# Mutating a minibinder against a Fido domain-containing protein

The target is a Fido domain-containing protein.

Target sequence: MVSDNIVMKIHKQYLTETNEQILLRHKKRTGEPVYIGIIQKNMDEVLTMINNVGNSGNKEQDLLEITAHILGVITLKQPFLDGNRRTGIIAAGKFLRDNGYDLDIDPEEENSELRSMLRRTKNRMLTLNQEVMGQLSFYISKRMKEHEPRR

Starting binder sequence: MSIKEIKEEARKYLEKELKKAQNPKLKEALEEFLKLHDEADEKGFADILIEAAEKFAEENKDDKELSQFAIFLLGMQVHYRDKVREELAKQQ

Here is the predicted structure of the unmutated complex.
């Protein structure tokens, strides 16, 4: 089926608002200082990479690819001064909900498997590692469920 | 979780993808992956399927659907390779 029901674009404003909300909630909860800000060049790269994938024509596969990029590319490029991992998880969840799916990943929970995959992405200064992107896609697929809309 | 149960779980995900597949080339590949999976021993099945997924990706690199699905299948097999290795390390 044609993919015109997929929200293909993740907007800069959504990402920055999400990051700010996460950090302000953390500050309120803990009293620790937070550092709100973006590195514009990195943000531009994040948006380009995320919005240039998901073009296979298979809706579920496209959603998995886009969601994996939201998680992996934000970690790789570090567009925010702080909170990149949590921002990626919440933005991925928002993206999937806008496309009819719930994502079962708690952004505040310690998740050694997910953190390990994202750390491998973060610690490389090259293009995305396809093996890691495949692992993220499979990880997401196990936690992605169709949301049944109210009638 | 035993090594046998890990292999069985991995098989269920391959079957799930086969049931969902509509692309004939993908269905054919998944049927071959299931055959390789069933013929492999429980300690090495994922290593065999990693190689098969990589070959499928290269053979179909010009087809966005097939090549992206191959990356997904590769990630699945890497996951189960790692689970088998972790379980074997615990048993030794």

All structures and binding effects here are model predictions, so experiments might show something different.

## Gly75 to Leu

With the starting binder as the incumbent, what happens when Gly75, in its fourth helix, becomes Leu?

Result: The mutation is predicted to be very harmful, and the incumbent stays. Gly75 only grazes target Glu131, Gly134, Gln135 and Phe138, and with Leu the binder cannot be placed reliably on the target. Glycine has no side chain, so it probably allows a close approach between helices that leucine obstructs.

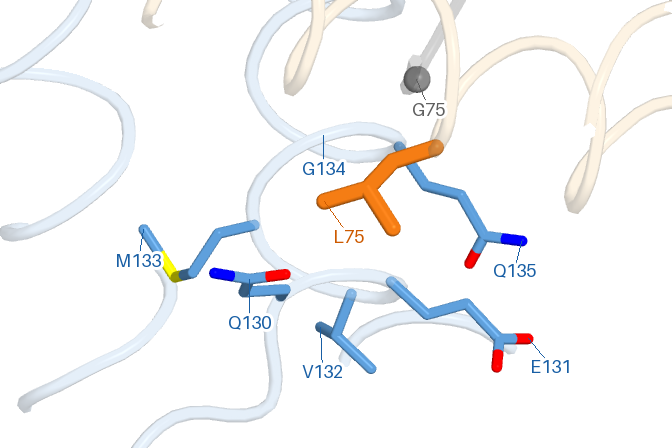
Gly75 to Leu, with the old residue in gray, the new side chain in orange and target residues, including Glu131, Gly134 and Gln135, in blue. Here and below, any dashes link polar atoms that lie close in one sampled model; the text goes by what most predictions agree on, which may be fewer bonds.

## Phe72 to Ile and Gly75 to Asn

How does a candidate fare with Phe72 to Ile and Gly75 to Asn, a turn apart on helix 4?

Result: This pair is predicted to be very harmful and is dropped. In the incumbent, Phe72 rests against target Leu64, Ser137, Phe138 and Ser141, whereas the candidate has no dependable bound arrangement. Crowding by Asn75 is a plausible cause, although the two mutations are not separated here.

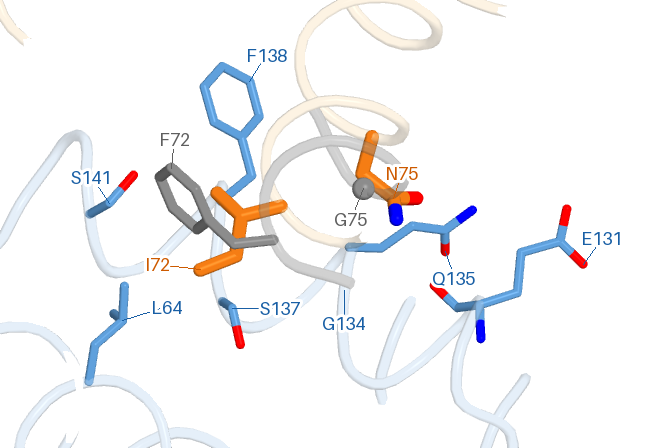
Phe72 to Ile and Gly75 to Asn, with target Leu64, Gly134, Ser137 and Phe138.

## Tyr13 to Ile and His79 to Thr

What follows from Tyr13 to Ile in binder helix 1, together with His79 to Thr in helix 4?

Result: The combination is predicted to be harmless but no improvement, so the incumbent remains. Both new residues still lie against target Phe138. Position 13 loses contact with target Lys142, position 79 loses hydrogen bonds to target Glu113 and Lys142, and binder Lys83 comes near the similarly charged Lys142. The His79 hydrogen bonds therefore appear dispensable in this setting.

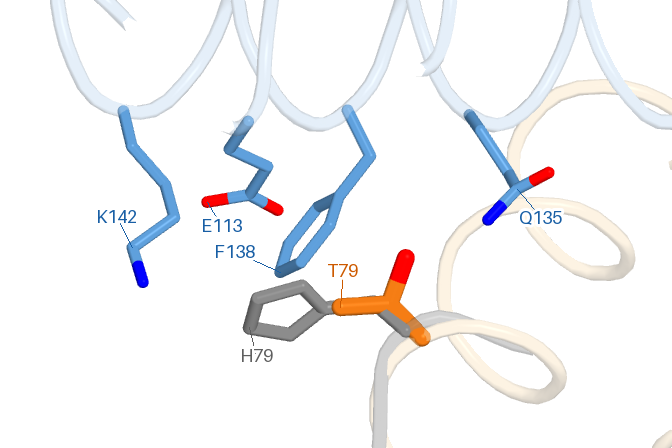
His79 to Thr, with target Glu113, Phe138 and Lys142.

## Glu65 to Lys and His79 to Phe

What is the effect of Glu65 to Lys and His79 to Phe, both on binder helix 4?

Result: Together they are predicted to be harmful, and neither is kept. Lys65 retains a backbone hydrogen bond to target Gln61 but shifts from Asn58 to Ser56 and Gly57 in the target's loop. Phe79 still meets target Phe138 but cannot form histidine's hydrogen bonds, and binder Phe72 loses target Leu64. Since the previous candidate tolerates losing those bonds, the charge reversal or the larger ring at 79 is a likelier cause.

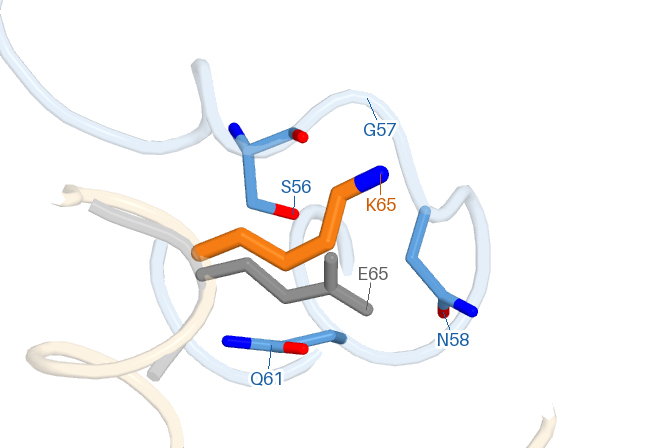
Glu65 to Lys, with target Ser56, Gly57, Asn58 and Gln61.

## Arg81 to Lys

Does it matter if Arg81, on binder helix 4, becomes Lys?

Result: The swap is predicted to be harmless, with no gain, and Arg81 stays. Arginine forms a salt bridge with target Glu131, while the shorter lysine finds no lasting partner. Elsewhere, binder Glu65 gains contact with target Ser56 and loses its backbone hydrogen bond to target Gln61, which binder Phe72 now touches. The salt bridge seems to add little, or these shifts offset its loss.

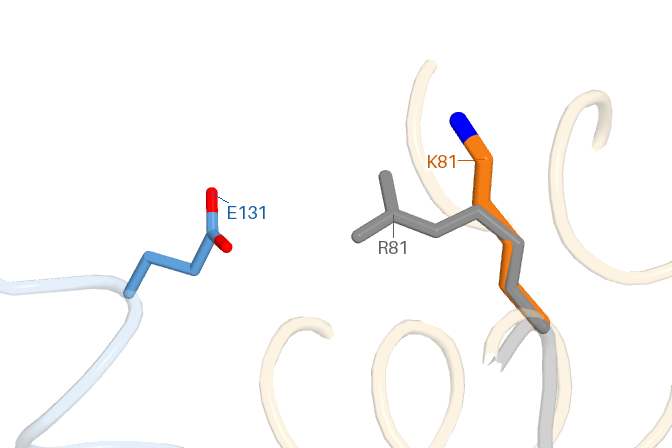
Arg81 to Lys, with target Glu131.

## Gly75 to Gln

How does the binder respond when Gly75 becomes Gln?

Result: Glutamine is predicted to be very harmful, leaving the incumbent in place. Glycine's light contact with the target helix around Gly134 gives way to a complex that cannot be modelled with confidence. A flexible polar side chain fails as the hydrophobic leucine does, which points to size as the problem.

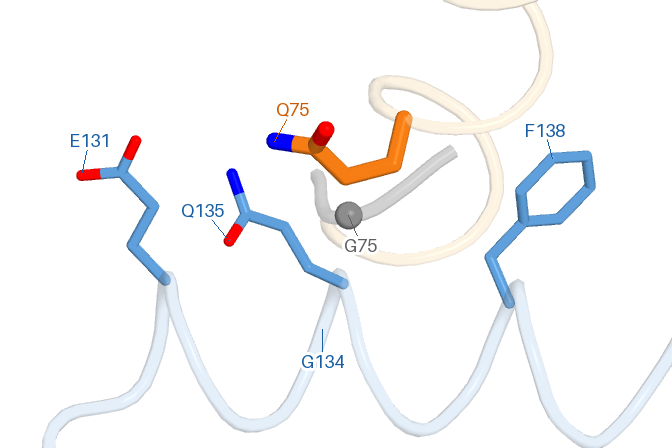
Gly75 to Gln, with target Glu131, Gly134, Gln135 and Phe138.

## Ser2 to Asp and Phe72 to Tyr

What comes of Ser2 to Asp, in a loop at the binder's N-terminus, combined with Phe72 to Tyr?

Result: These mutations are predicted to be harmless, but they do not displace the incumbent. Position 2 makes no stable contact with the target in either form. Tyr72 keeps the ring against target Ser137, Phe138 and Ser141, gaining a hydrogen bond to Ser141 while losing Leu64. The polar gain may balance the hydrophobic loss.

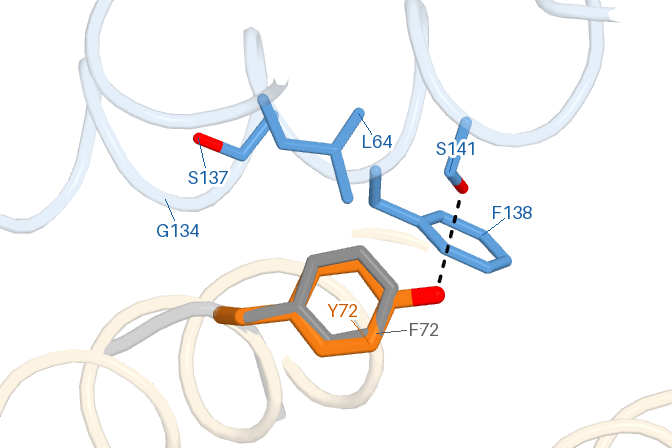
Phe72 to Tyr, with target Leu64, Ser137, Phe138 and Ser141.

## Val78 to Gly

What happens when Val78, on binder helix 4, becomes Gly?

Result: The mutation is predicted to be very helpful, and this candidate becomes the incumbent. Valine presses on target Glu131 and Gln135, which glycine only brushes. Although glycine usually destabilizes a helix, removing a branched hydrophobic group from between these polar residues may let the two helices settle together more comfortably.

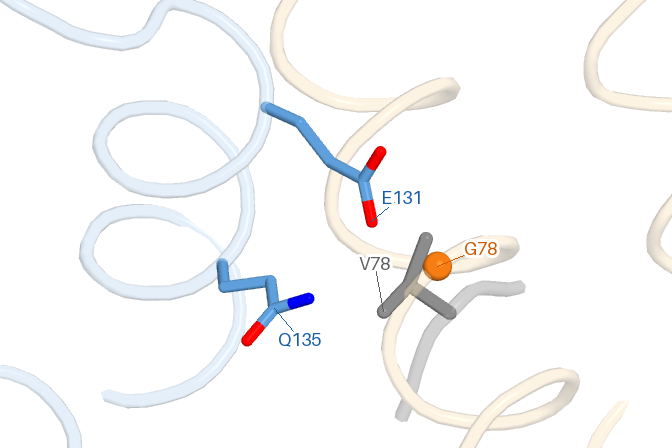
Val78 to Gly, with target Glu131 and Gln135.

## Phe69 to Met and Ile71 to Val

With Gly78 in place, what do Phe69 to Met and Ile71 to Val do on helix 4?

Result: The pair is predicted to be harmless, without benefit, and is not carried forward. Met69 lies against target Gln61, which the incumbent's Phe69 hardly reaches. Ile71 sits against target Gln130, whereas the shorter Val only skims Gln130 and Gly134. Binder Glu65 also loses its backbone hydrogen bond to Gln61. These changes may cancel, or each may matter little.

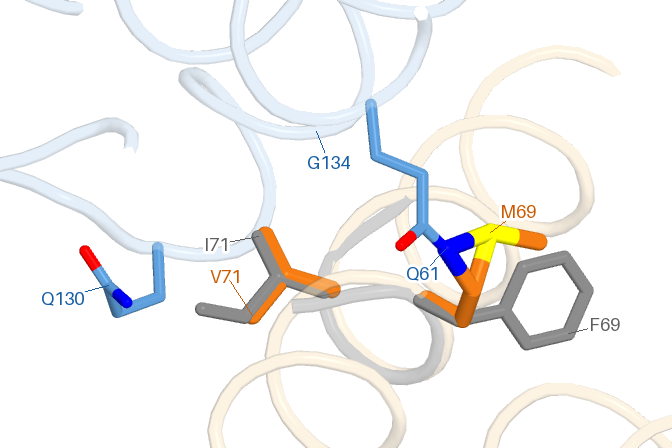
Ile71 to Val and Phe69 to Met, with target Gln61, Gln130 and Gly134.

## Ala57 to Leu and Phe69 to Ser

How does Ala57 to Leu, in binder helix 3, fare alongside Phe69 to Ser?

Result: Predicted to be helpful as a pair, both mutations enter the incumbent. Ala57 has no regular target contact, while Leu just reaches target Gln130. Position 69 stays at the margin of target Gln61, and binder Glu65 loses its packing and hydrogen bond with target Asn58. These contacts do not explain the gain, and neither mutation can be credited alone.

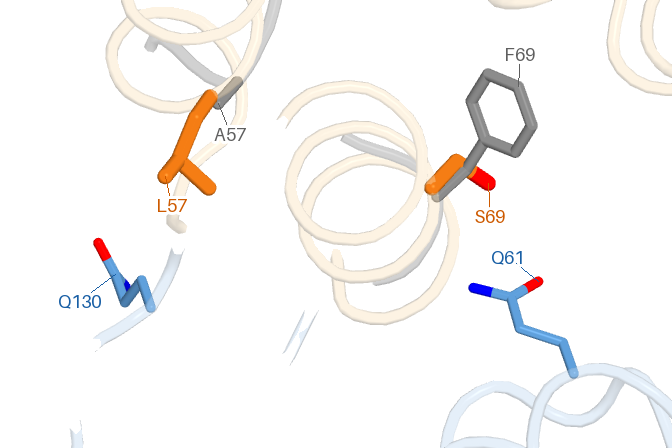
Phe69 to Ser and Ala57 to Leu, with target Gln61 and Gln130.

## Tyr13 to Asp and Gln68 to Tyr

What is the effect of Tyr13 to Asp in binder helix 1 with Gln68 to Tyr in helix 4?

Result: The combination is predicted to be helpful and gives a new incumbent. Asp13 stays against target Phe138 and replaces simple contact with target Lys142 by a salt bridge. Tyr68 keeps glutamine's contacts with target Gln61 and Glu65, and also reaches target Ser137, forming a hydrogen bond. The binder's own Glu65 regains its hydrogen bond to target Asn58. Charge pairing, tyrosine's longer reach or both could account for the gain.

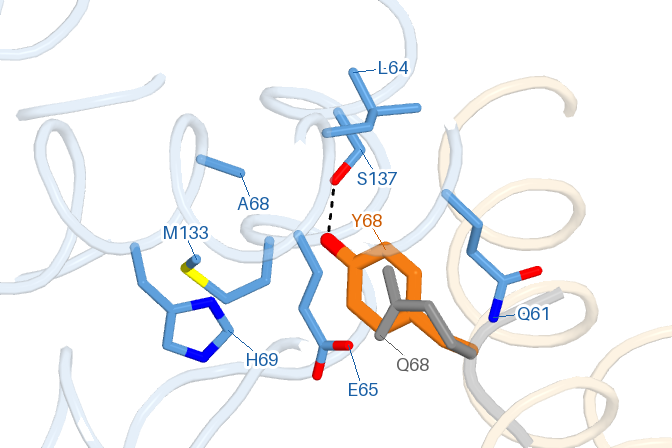
Gln68 to Tyr, with target Gln61, Glu65 and Ser137.

## Phe72 to Ile

What does Phe72 to Ile do alone in this incumbent?

Result: Isoleucine is predicted to be harmless but no better, so Phe72 stays. Ile keeps target Leu64 and gives up Ser137, Phe138 and Ser141. Meanwhile, binder Glu65 settles against target Asn58, and binder Tyr68 against target His69. A smaller hydrophobic residue seems sufficient here, which suggests that Asn75 is the problem in the earlier pairing, although the background differs.

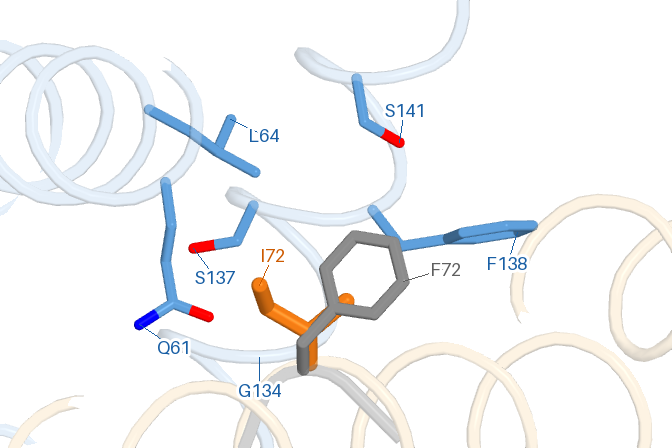
Phe72 to Ile, with target Leu64, Ser137, Phe138 and Ser141.

## Lys64 to Leu and Gly75 to His

What follows from Lys64 to Leu and Gly75 to His, both on binder helix 4?

Result: The incumbent holds, as this pair is predicted to be very harmful. Lys64 lies along Asn55 and Ser56 of the target's loop, and Gly75 faces target Gly134, but the candidate yields no trustworthy complex. A bulky histidine fits the pattern of crowding at 75, though Leu64 may contribute.

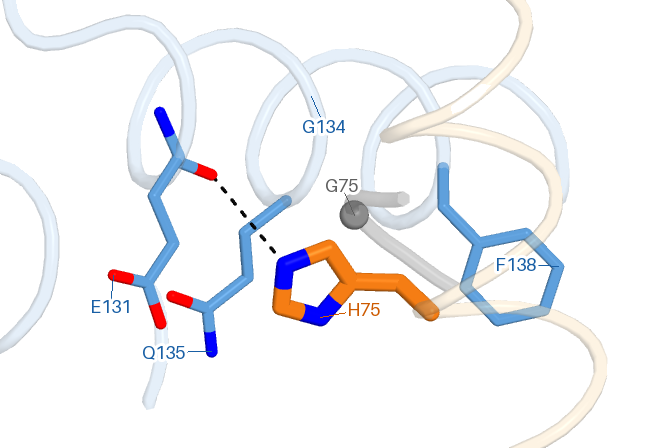
Gly75 to His, with target Glu131, Gly134, Gln135 and Phe138.

## Gly75 to Thr and Arg81 to Tyr

How does a candidate carrying Gly75 to Thr and Arg81 to Tyr compare?

Result: These mutations are predicted to be very harmful together and are discarded. The incumbent has Gly75 close to target Gly134 and Arg81 paired with target Glu131, while the candidate's position on the target is uncertain. Because Lys81 loses that salt bridge without penalty, the branched Thr75 is the stronger suspect, but Tyr81 is not tested alone.

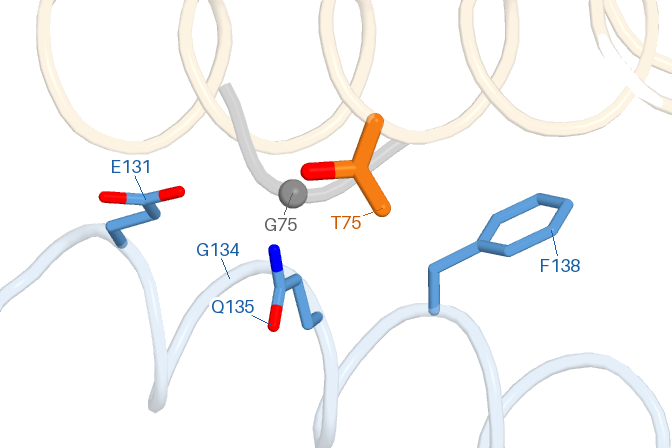
Gly75 to Thr, with target Glu131, Gly134, Gln135 and Phe138.

## Glu65 to Gly and Phe72 to Ser

What happens when the binder takes Glu65 to Gly and Phe72 to Ser?

Result: The double mutation is predicted to be very harmful and is not kept. Gly65 retains the backbone hydrogen bond to target Gln61 but loses the bond to Asn58. Ser72 merely brushes target Gly134 and Ser137, giving up the ring's broad contact. Binder Lys64 also loses target Ser56, while Tyr68 loses its packing on target Gln61 and Ser69 its hydrogen bond there in the incumbent. Lost hydrophobic bulk at 72, a looser helix at 65 or both may be responsible.

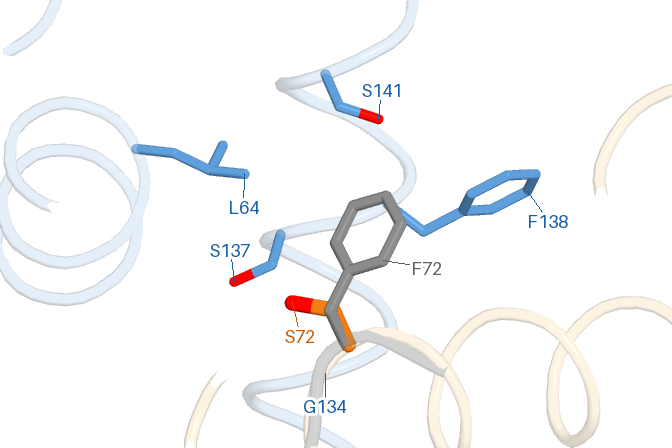
Phe72 to Ser, with target Leu64, Gly134, Ser137 and Phe138.

## The final design and what the target wants

The best design overall carries Tyr13 to Asp, Ala57 to Leu, Gln68 to Tyr, Phe69 to Ser and Val78 to Gly, and is predicted to be far better than the start.

Final binder sequence: MSIKEIKEEARKDLEKELKKAQNPKLKEALEEFLKLHDEADEKGFADILIEAAEKFLEENKDDKELSYSAIFLLGMQGHYRDKVREELAKQQ

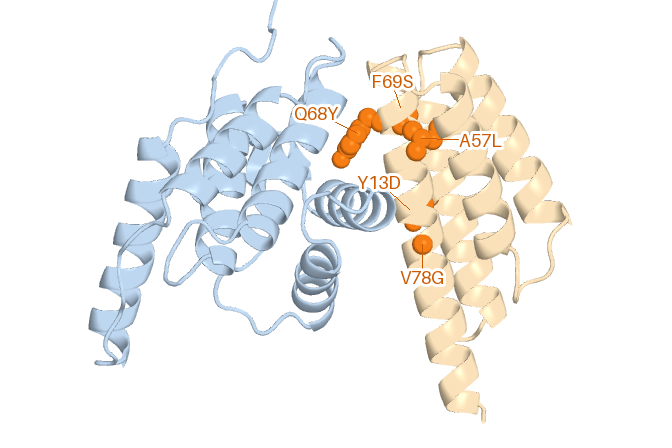
The final complex, with the target in pale blue, the binder in pale orange and side chains that differ from the start as orange spheres.

The predictions favor a binder whose fourth helix carries most of the interface, with glycine at 75 and 78 facing the target helix around Glu131, Gly134 and Gln135. Nearby, they favor a sizeable, largely hydrophobic residue at binder position 72, where Phe, Tyr and Ile all serve. Binder Met76, His79 and Tyr80 gather around target Phe138, though positions 76 and 80 are never varied.

Around this center, the favored design places Asp13 by target Lys142, Tyr68 by target Ser137 and its own Glu65 by target Asn58. Support for these choices, as for Leu57 and Ser69, comes only from paired mutations. The Arg81 salt bridge and His79 hydrogen bonds appear replaceable.

Above all, the predictions argue against a side chain at binder position 75, where every candidate carrying one fares far worse. They also disfavor valine at 78, and replacing binder Glu65 with Lys alongside Phe79 or with Gly alongside Ser72.